Fitting a nanobody to the side of a helix bundle

The surface this nanobody covers is mostly helical, with hydrophobic side chains lying near a cluster of charged ones and the end of the chain close by. It belongs to a four helix bundle protein from the Terrabacteria group.

The target sequence is: MKSDLPERTFAFAVEIVELCKELNGKRGITRTLLTQLLRSGISVGANVQEGQSSQSTADFLTKYSIACKEARETHYWLRLLVATNLISETGLRSYLPNPTSYWRF

The starting nanobody is: QVQLVESGGGLAQAGGSLRLSCAASGRTSDILIMAWFRQPPGKEREFVAAGEWGGDFTYYADSVKGRFTISRDNAKNTVYLQMNSLKPEDTAVYYCAALVDDGKSRTSVAIYWGQGTQVTVSS

In silico complex, binder last:
Amino acid sequence: MKSDLPERTFAFAVEIVELCKELNGKRGITRTLLTQLLRSGISVGANVQEGQSSQSTADFLTKYSIACKEARETHYWLRLLVATNLISETGLRSYLPNPTSYWRF
Amino acid sequence: QVQLVESGGGLAQAGGSLRLSCAASGRTSDILIMAWFRQPPGKEREFVAAGEWGGDFTYYADSVKGRFTISRDNAKNTVYLQMNSLKPEDTAVYYCAALVDDGKSRTSVAIYWGQGTQVTVSS
């Protein structure tokens, strides 16, 4: 069973890392939020990739479900950063042009 | 905590169509993925299709790709399996499953099952 989800979620992870790199050097609460964003954002693709080597459909669906949990968390952090003006929506889109598109689980 | 009720099964002719429904109730906001499985006579339960709850991701077994479509009605908390170009080999009990955030850890999910609906496809 094959899909483009592993490629899309890897690309998403790269964009999350690039966003966090651009904002490296932020202090206080912004730095804390970026740490959470980074962890959850890269875990999406990690779980999808682990699902690719599953030998059972149940394990495959479990890994994809965990990836869904991490994606929901990632979306929450992105929304929080924008809503609190710690990053502008325009700034977000210049590093992460489609923050929800490969995340449409 | 999540209850699933399938409906829409029945008898179809080869080449025909059926639409299965799976109505979810309870803590439906915790649902991550909805899936369809089937158990053909004398065989083990096998995967059919899965879809993200409220999203666009879908995934199909090779044997049904291009013929079956999973979809959702957000207002009704209901997932559908549209089955077109039915074959006798599609005869099975079809089960809806929900993979749910159980709130225990980042790596923990729970699976809830419906009771199943019979689909019979005759030649």

All structures and effects here come from comparing computer predictions, and none is measured. Residues are numbered sequentially along each chain, not by an antibody scheme. Each mutant is built on and compared with the best design so far, called the working design.

What does L99V do? The binder's Leu99, in the CDR3 loop, rests against target Leu61 and Ser65. The change is predicted to destabilize the complex severely, and no reliable binding arrangement emerges. Valine is a carbon shorter, so it may leave Leu61 poorly covered.

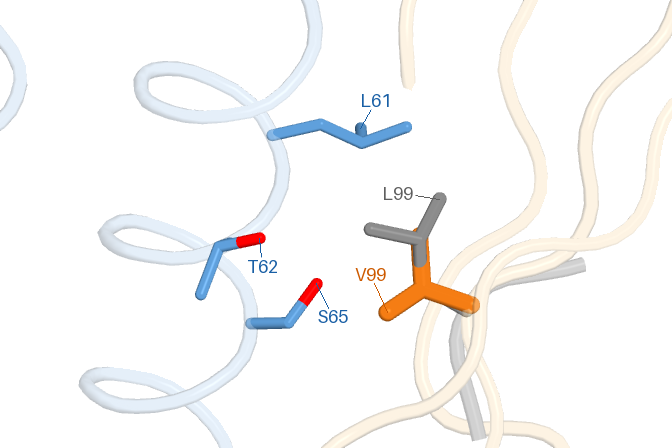
L99V near target Leu61, Thr62 and Ser65, with the old side chain in gray, the new one in orange and target residues in blue. Throughout, dashed lines are the polar contacts of just the one model drawn; the text follows the consensus of the predictions, so the two can differ.

What if L99V comes with I111F? Leu99 again starts out against Leu61 and Ser65, while Ile111, also in CDR3, has no consistent contact with the target. This mutant is predicted to bind more tightly and becomes the working design. Val99 touches only Ser65, and Phe111 takes over on Leu61. Since L99V alone does so poorly, the recovery traces to the phenylalanine, whose ring probably covers hydrophobic surface that valine cannot reach.

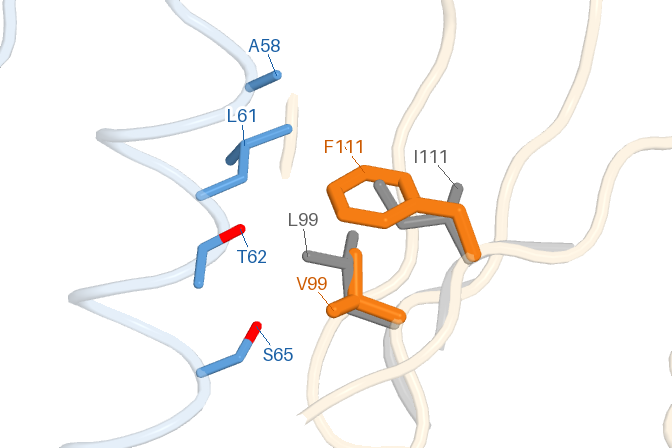
L99V and I111F beside target Ala58, Leu61, Thr62 and Ser65.

How does the design respond to I33V and F111V? Ile33 in CDR1 sits against target Tyr64, Ser65 and Cys68, and Phe111 against Leu61. Predicted binding is far weaker, and the nanobody finds no dependable placement. Both changes remove hydrophobic bulk from the interface, though their separate effects are unknown.

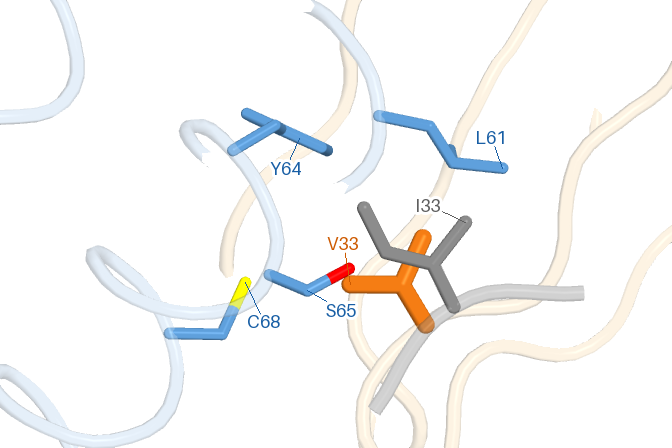
I33V with target Leu61, Tyr64, Ser65 and Cys68.

What happens with D56G? Asp56 in CDR2 lies against target Arg104 and forms a salt bridge with it. The change is predicted to stabilize the complex, so it is kept. Gly56 only grazes target Arg8, Trp103 and Arg104. Elsewhere, binder Phe57 gains contact with Cys68, while binder Phe47 loses Leu61. Glycine permits backbone angles that other residues disfavor, and a better-seated loop may be worth more than the salt bridge.

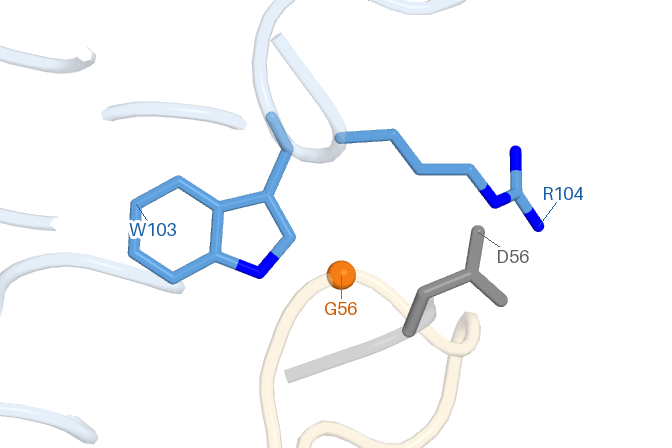
D56G beside target Trp103 and Arg104.

Where does Y59D lead? Tyr59 in CDR2 leans on target Phe60. The mutant is predicted to bind much more weakly, with no convincing docked structure. Aspartate removes an aromatic pairing and brings a charge toward a nonpolar ring, a likely reason for the loss.

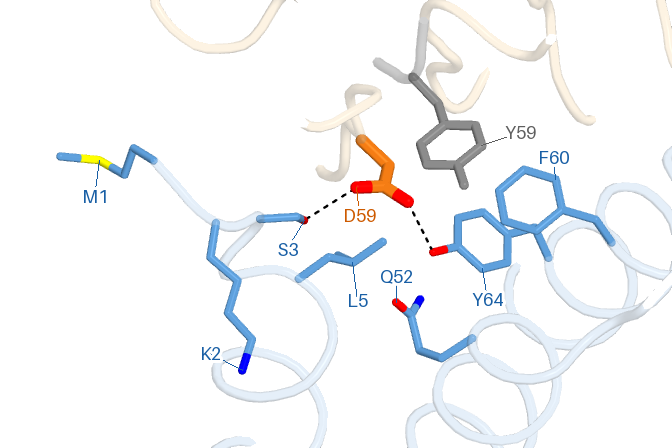
Y59D among target residues including Leu5, Phe60 and Tyr64.

What about S105W? The binder's Ser105, in CDR3, hydrogen bonds to target Lys69 through its backbone. A large destabilization is predicted, and the position of the nanobody becomes uncertain. A backbone bond needs no particular side chain, so the contacts do not explain this. Tryptophan's double ring might disturb the shape of the loop.

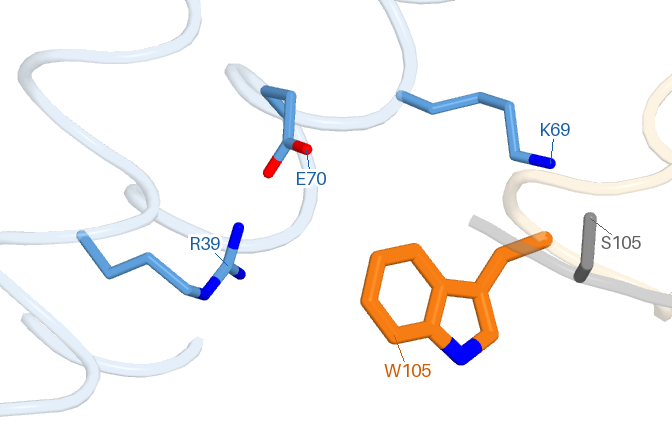
S105W laid onto the earlier design's pose, near target Arg39, Lys69 and Glu70.

How does F111L fare? The ring of Phe111 is in contact with target Leu61. This change is predicted to weaken binding greatly. Leu111 makes no lasting contact, and a new backbone hydrogen bond from binder Arg106 to Lys69 does not compensate. Being hydrophobic seems insufficient here: with valine at 99, position 111 appears to need the reach or flat face of the ring.

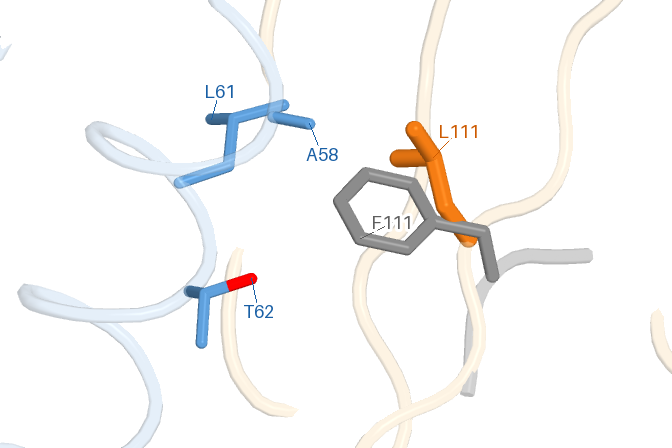
F111L with target Ala58, Leu61 and Thr62.

What follows from S29N and L32N, both in CDR1? The backbone of Ser29 hydrogen bonds to target Arg72, and Leu32 nestles among Ser65, Cys68, Lys69 and Arg72. Together the changes are predicted to destabilize the complex heavily. Asn29 has no stable contact, while Asn32 hydrogen bonds to Ser65 and Arg72 and still touches Cys68. Binder Glu52 and Thr107 pick up contacts, but Ile31 and Ser108 lose their backbone bonds to Arg72 and Lys69. The new polar bonds may be a poor trade for leucine's packing, although neither change is tested alone.

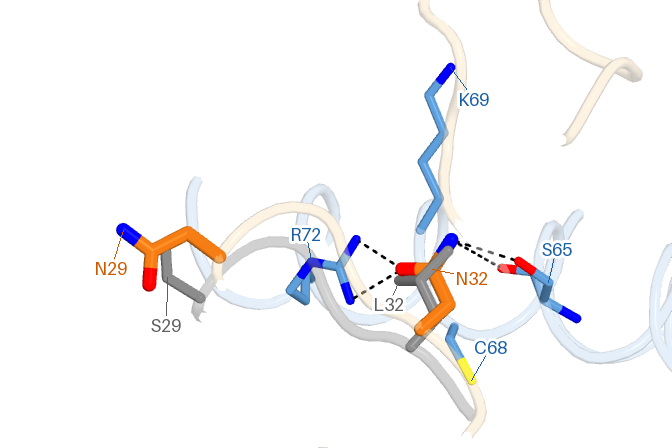
L32N and S29N near target Ser65, Cys68, Lys69 and Arg72.

What is the effect of G54R? Gly54 in CDR2 makes a backbone hydrogen bond to target Arg104. Predicted binding stays about the same, and the working design keeps its glycine. Arg54 lies against target Arg72, where the added packing may be offset by repulsion between two positive charges.

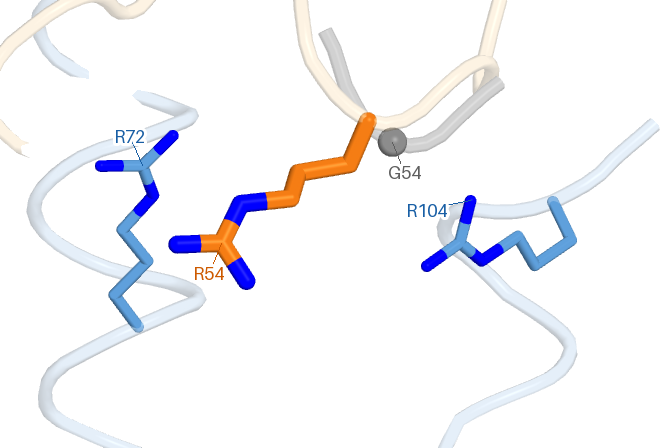
G54R beside target Arg72 and Arg104.

And E52A? In the starting design, Glu52 of CDR2 touches target Phe105 and hydrogen bonds to its backbone, but in the working design it only brushes Cys68. Tighter binding is predicted, and the alanine is carried forward. Ala52 sits against Phe105, binder Gly54 pairs backbone to backbone with Arg104, and binder Arg106 gains a backbone bond to Lys69. Removing a charged side chain with little to do probably lets the loop settle against the target's tail.

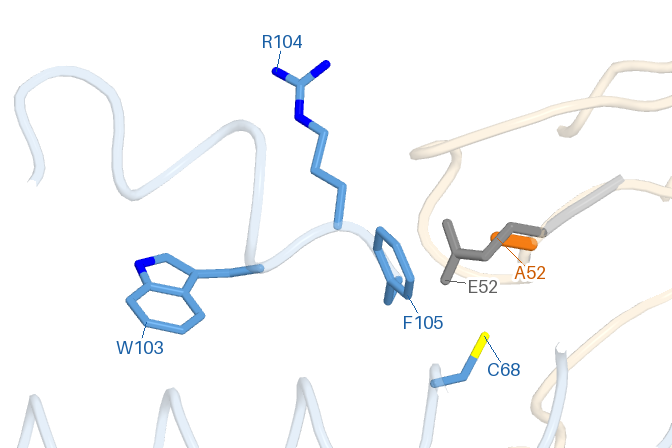
E52A with target Cys68, Trp103, Arg104 and Phe105.

What does S105Y do? Binder Ser105 still offers its backbone to target Lys69. The predicted stability of the complex is essentially unchanged, so serine stays. Tyr105 keeps the same bond and adds nothing. Bulk alone therefore seems unlikely to explain the tryptophan result.

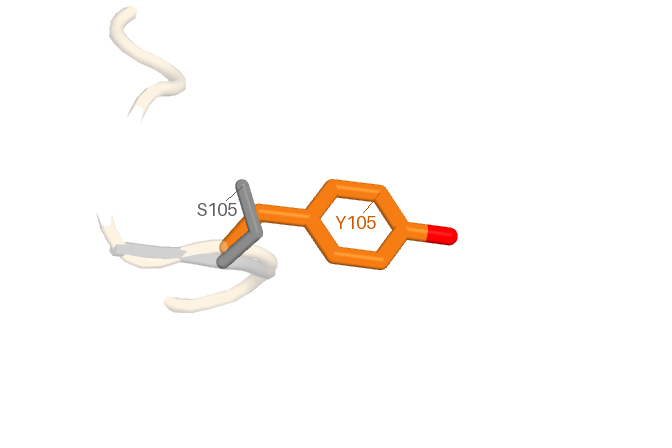
S105Y, with no target residue close enough to be drawn.

How about T58Q? Thr58 in CDR2 has no regular partner on the target. The mutant is predicted to bind about as well as the working design and is not adopted. Gln58 finds no partner either, suggesting that this side chain points away from the interface, though neighboring Tyr59 now touches target Met1.

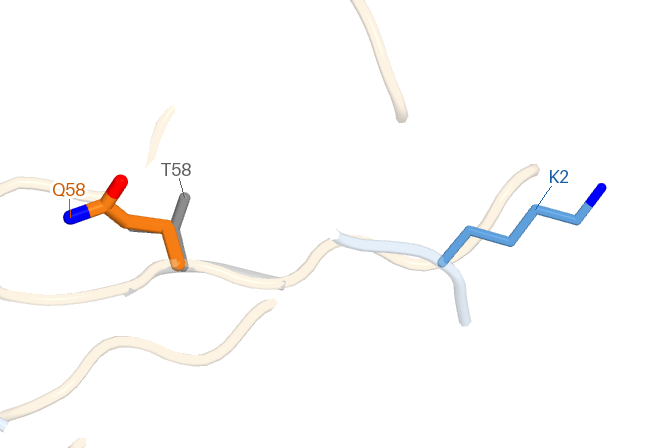
T58Q near target Lys2.

What comes of F57I? Phe57 in CDR2 contacts target Leu5, Tyr64, Cys68 and Phe105. The complex is predicted to be far less stable. Ile57 retains only Leu5, and the backbone bonds from binder Gly54 to Arg104 and from Gly56 to Arg8 disappear. Binder Tyr59 reaches Met1 and Tyr64 without making up the loss. The ring appears to bridge separate parts of the target and hold the loop in place.

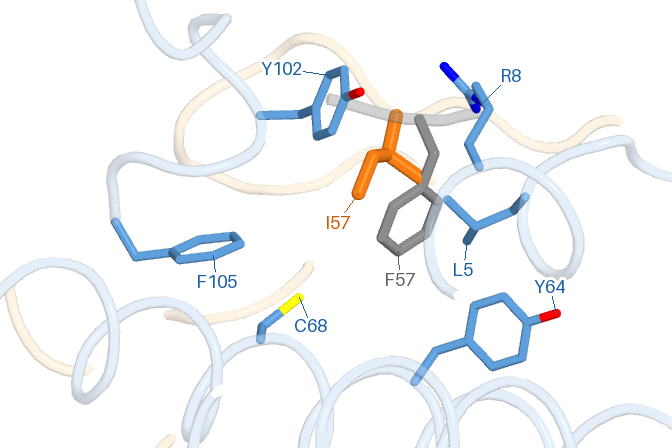
F57I among target Leu5, Arg8, Tyr64, Cys68, Tyr102 and Phe105.

What happens when V99I is paired with T107N? In CDR3, Val99 touches target Ser65, and Thr107 just skims Ile66 and Lys69. No real shift in binding is predicted, and neither change is kept. Both new residues repeat the old contacts, while binder Phe47 regains Leu61 and Gly54 loses its backbone pairing with Arg104. With Phe111 present, position 99 seems to have room for either branched side chain.

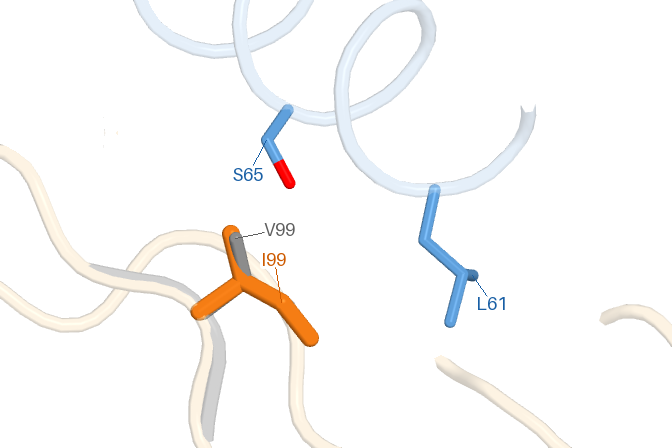
V99I beside target Leu61 and Ser65.

What do A50W and T58W do to CDR2? Ala50 makes only glancing contact with target Leu61, and Thr58 has no consistent contact. This mutant is predicted to bind more weakly. Trp50 reaches Phe60, Leu61 and Tyr64, while Trp58 stays clear of the target. However, binder Gly54 and Gly56 lose their bonds to Arg104 and Arg8, and Phe57 leaves Cys68. The added bulk may push the loop out of position, though the pair does not isolate either tryptophan.

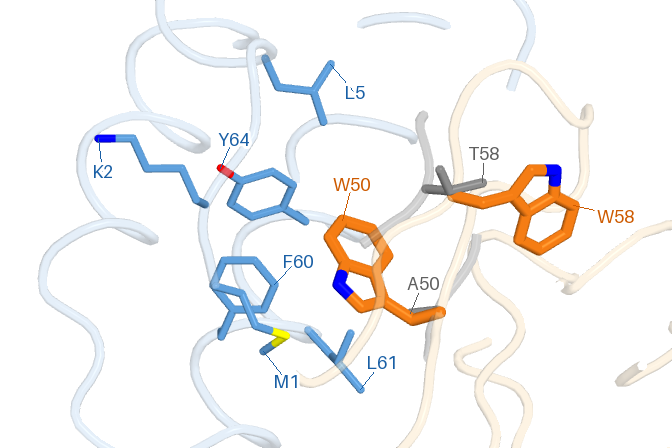
A50W and T58W with target residues including Phe60, Leu61 and Tyr64.

How do S29T and T58E fare? Binder Ser29 bonds to target Arg72 through its backbone, and Thr58 remains unengaged. The changes are predicted to leave stability about where it is, so both are set aside. Thr29 preserves the bond, Glu58 gains no steady contact, and binder Tyr59 touches Met1. Neither side chain seems to contribute much to the interface.

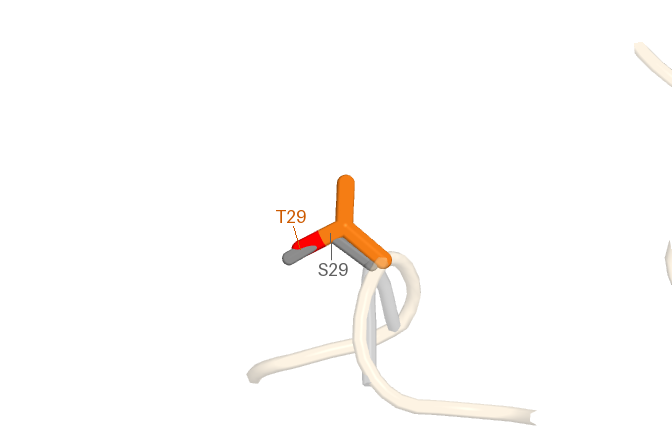
S29T, with no target residue near enough to be shown.

What about L32I? Leu32 in CDR1 fits among target Ser65, Cys68, Lys69 and Arg72. Although the two residues are isomers, much weaker binding is predicted. Ile32 no longer reaches Arg72. In addition, binder Ile33 loses Cys68, Val99 loses Ser65, and Gly54 loses its pairing with Arg104. Isoleucine branches closer to the backbone, which may shift the fit enough to loosen contacts in all three loops.

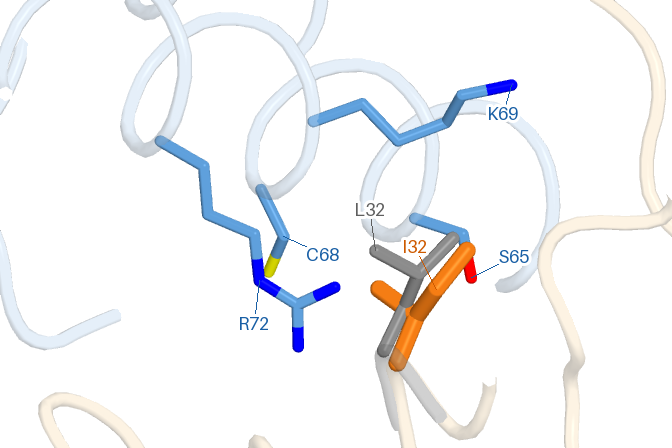
L32I with target Ser65, Cys68, Lys69 and Arg72.

The best design overall carries E52A, D56G, L99V and I111F. It is predicted to bind far more tightly than the starting nanobody, with a confidently modelled interface.

Its sequence is: QVQLVESGGGLAQAGGSLRLSCAASGRTSDILIMAWFRQPPGKEREFVAAGAWGGGFTYYADSVKGRFTISRDNAKNTVYLQMNSLKPEDTAVYYCAAVVDDGKSRTSVAFYWGQGTQVTVSS

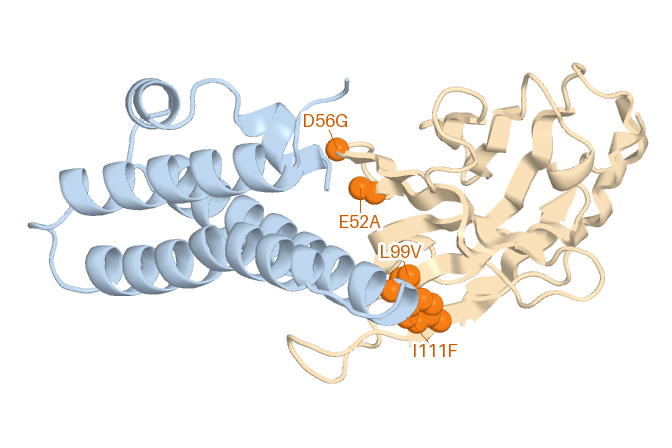
The whole final complex, with the target in pale blue, the binder in pale orange and side chains that differ from the start as orange spheres.

The predictions favor well-shaped hydrophobic cover along the target helix from Phe60 to Arg72. On the binder, that means Tyr59 against Phe60, Phe111 against Leu61, Phe57 spanning Leu5, Tyr64, Cys68 and Phe105, and Leu32 reaching from Ser65 to Arg72. Binder Ile33, Val99 and the framework residues Phe37 and Phe47 complete the patch.

Near the target's tail, they favor small residues: Ala52 and Gly56 accompany a CDR2 loop whose backbone bonds to Arg104 and Arg8. Across the charged cluster, CDR1 offers its backbone to Arg72 and CDR3 does the same for Lys69. Binder Asp101 and Arg106 form salt bridges with target Lys69 and Glu73, though neither is varied here. Binder position 58 accepts glutamine or glutamate with no predicted gain.

The predictions argue against replacing the rings at binder positions 57 and 111 with aliphatic side chains, putting aspartate at 59, swapping out Leu32, or shortening residue 99 without Phe111. Tryptophan is also disfavored at 105, and at 50 and 58 together.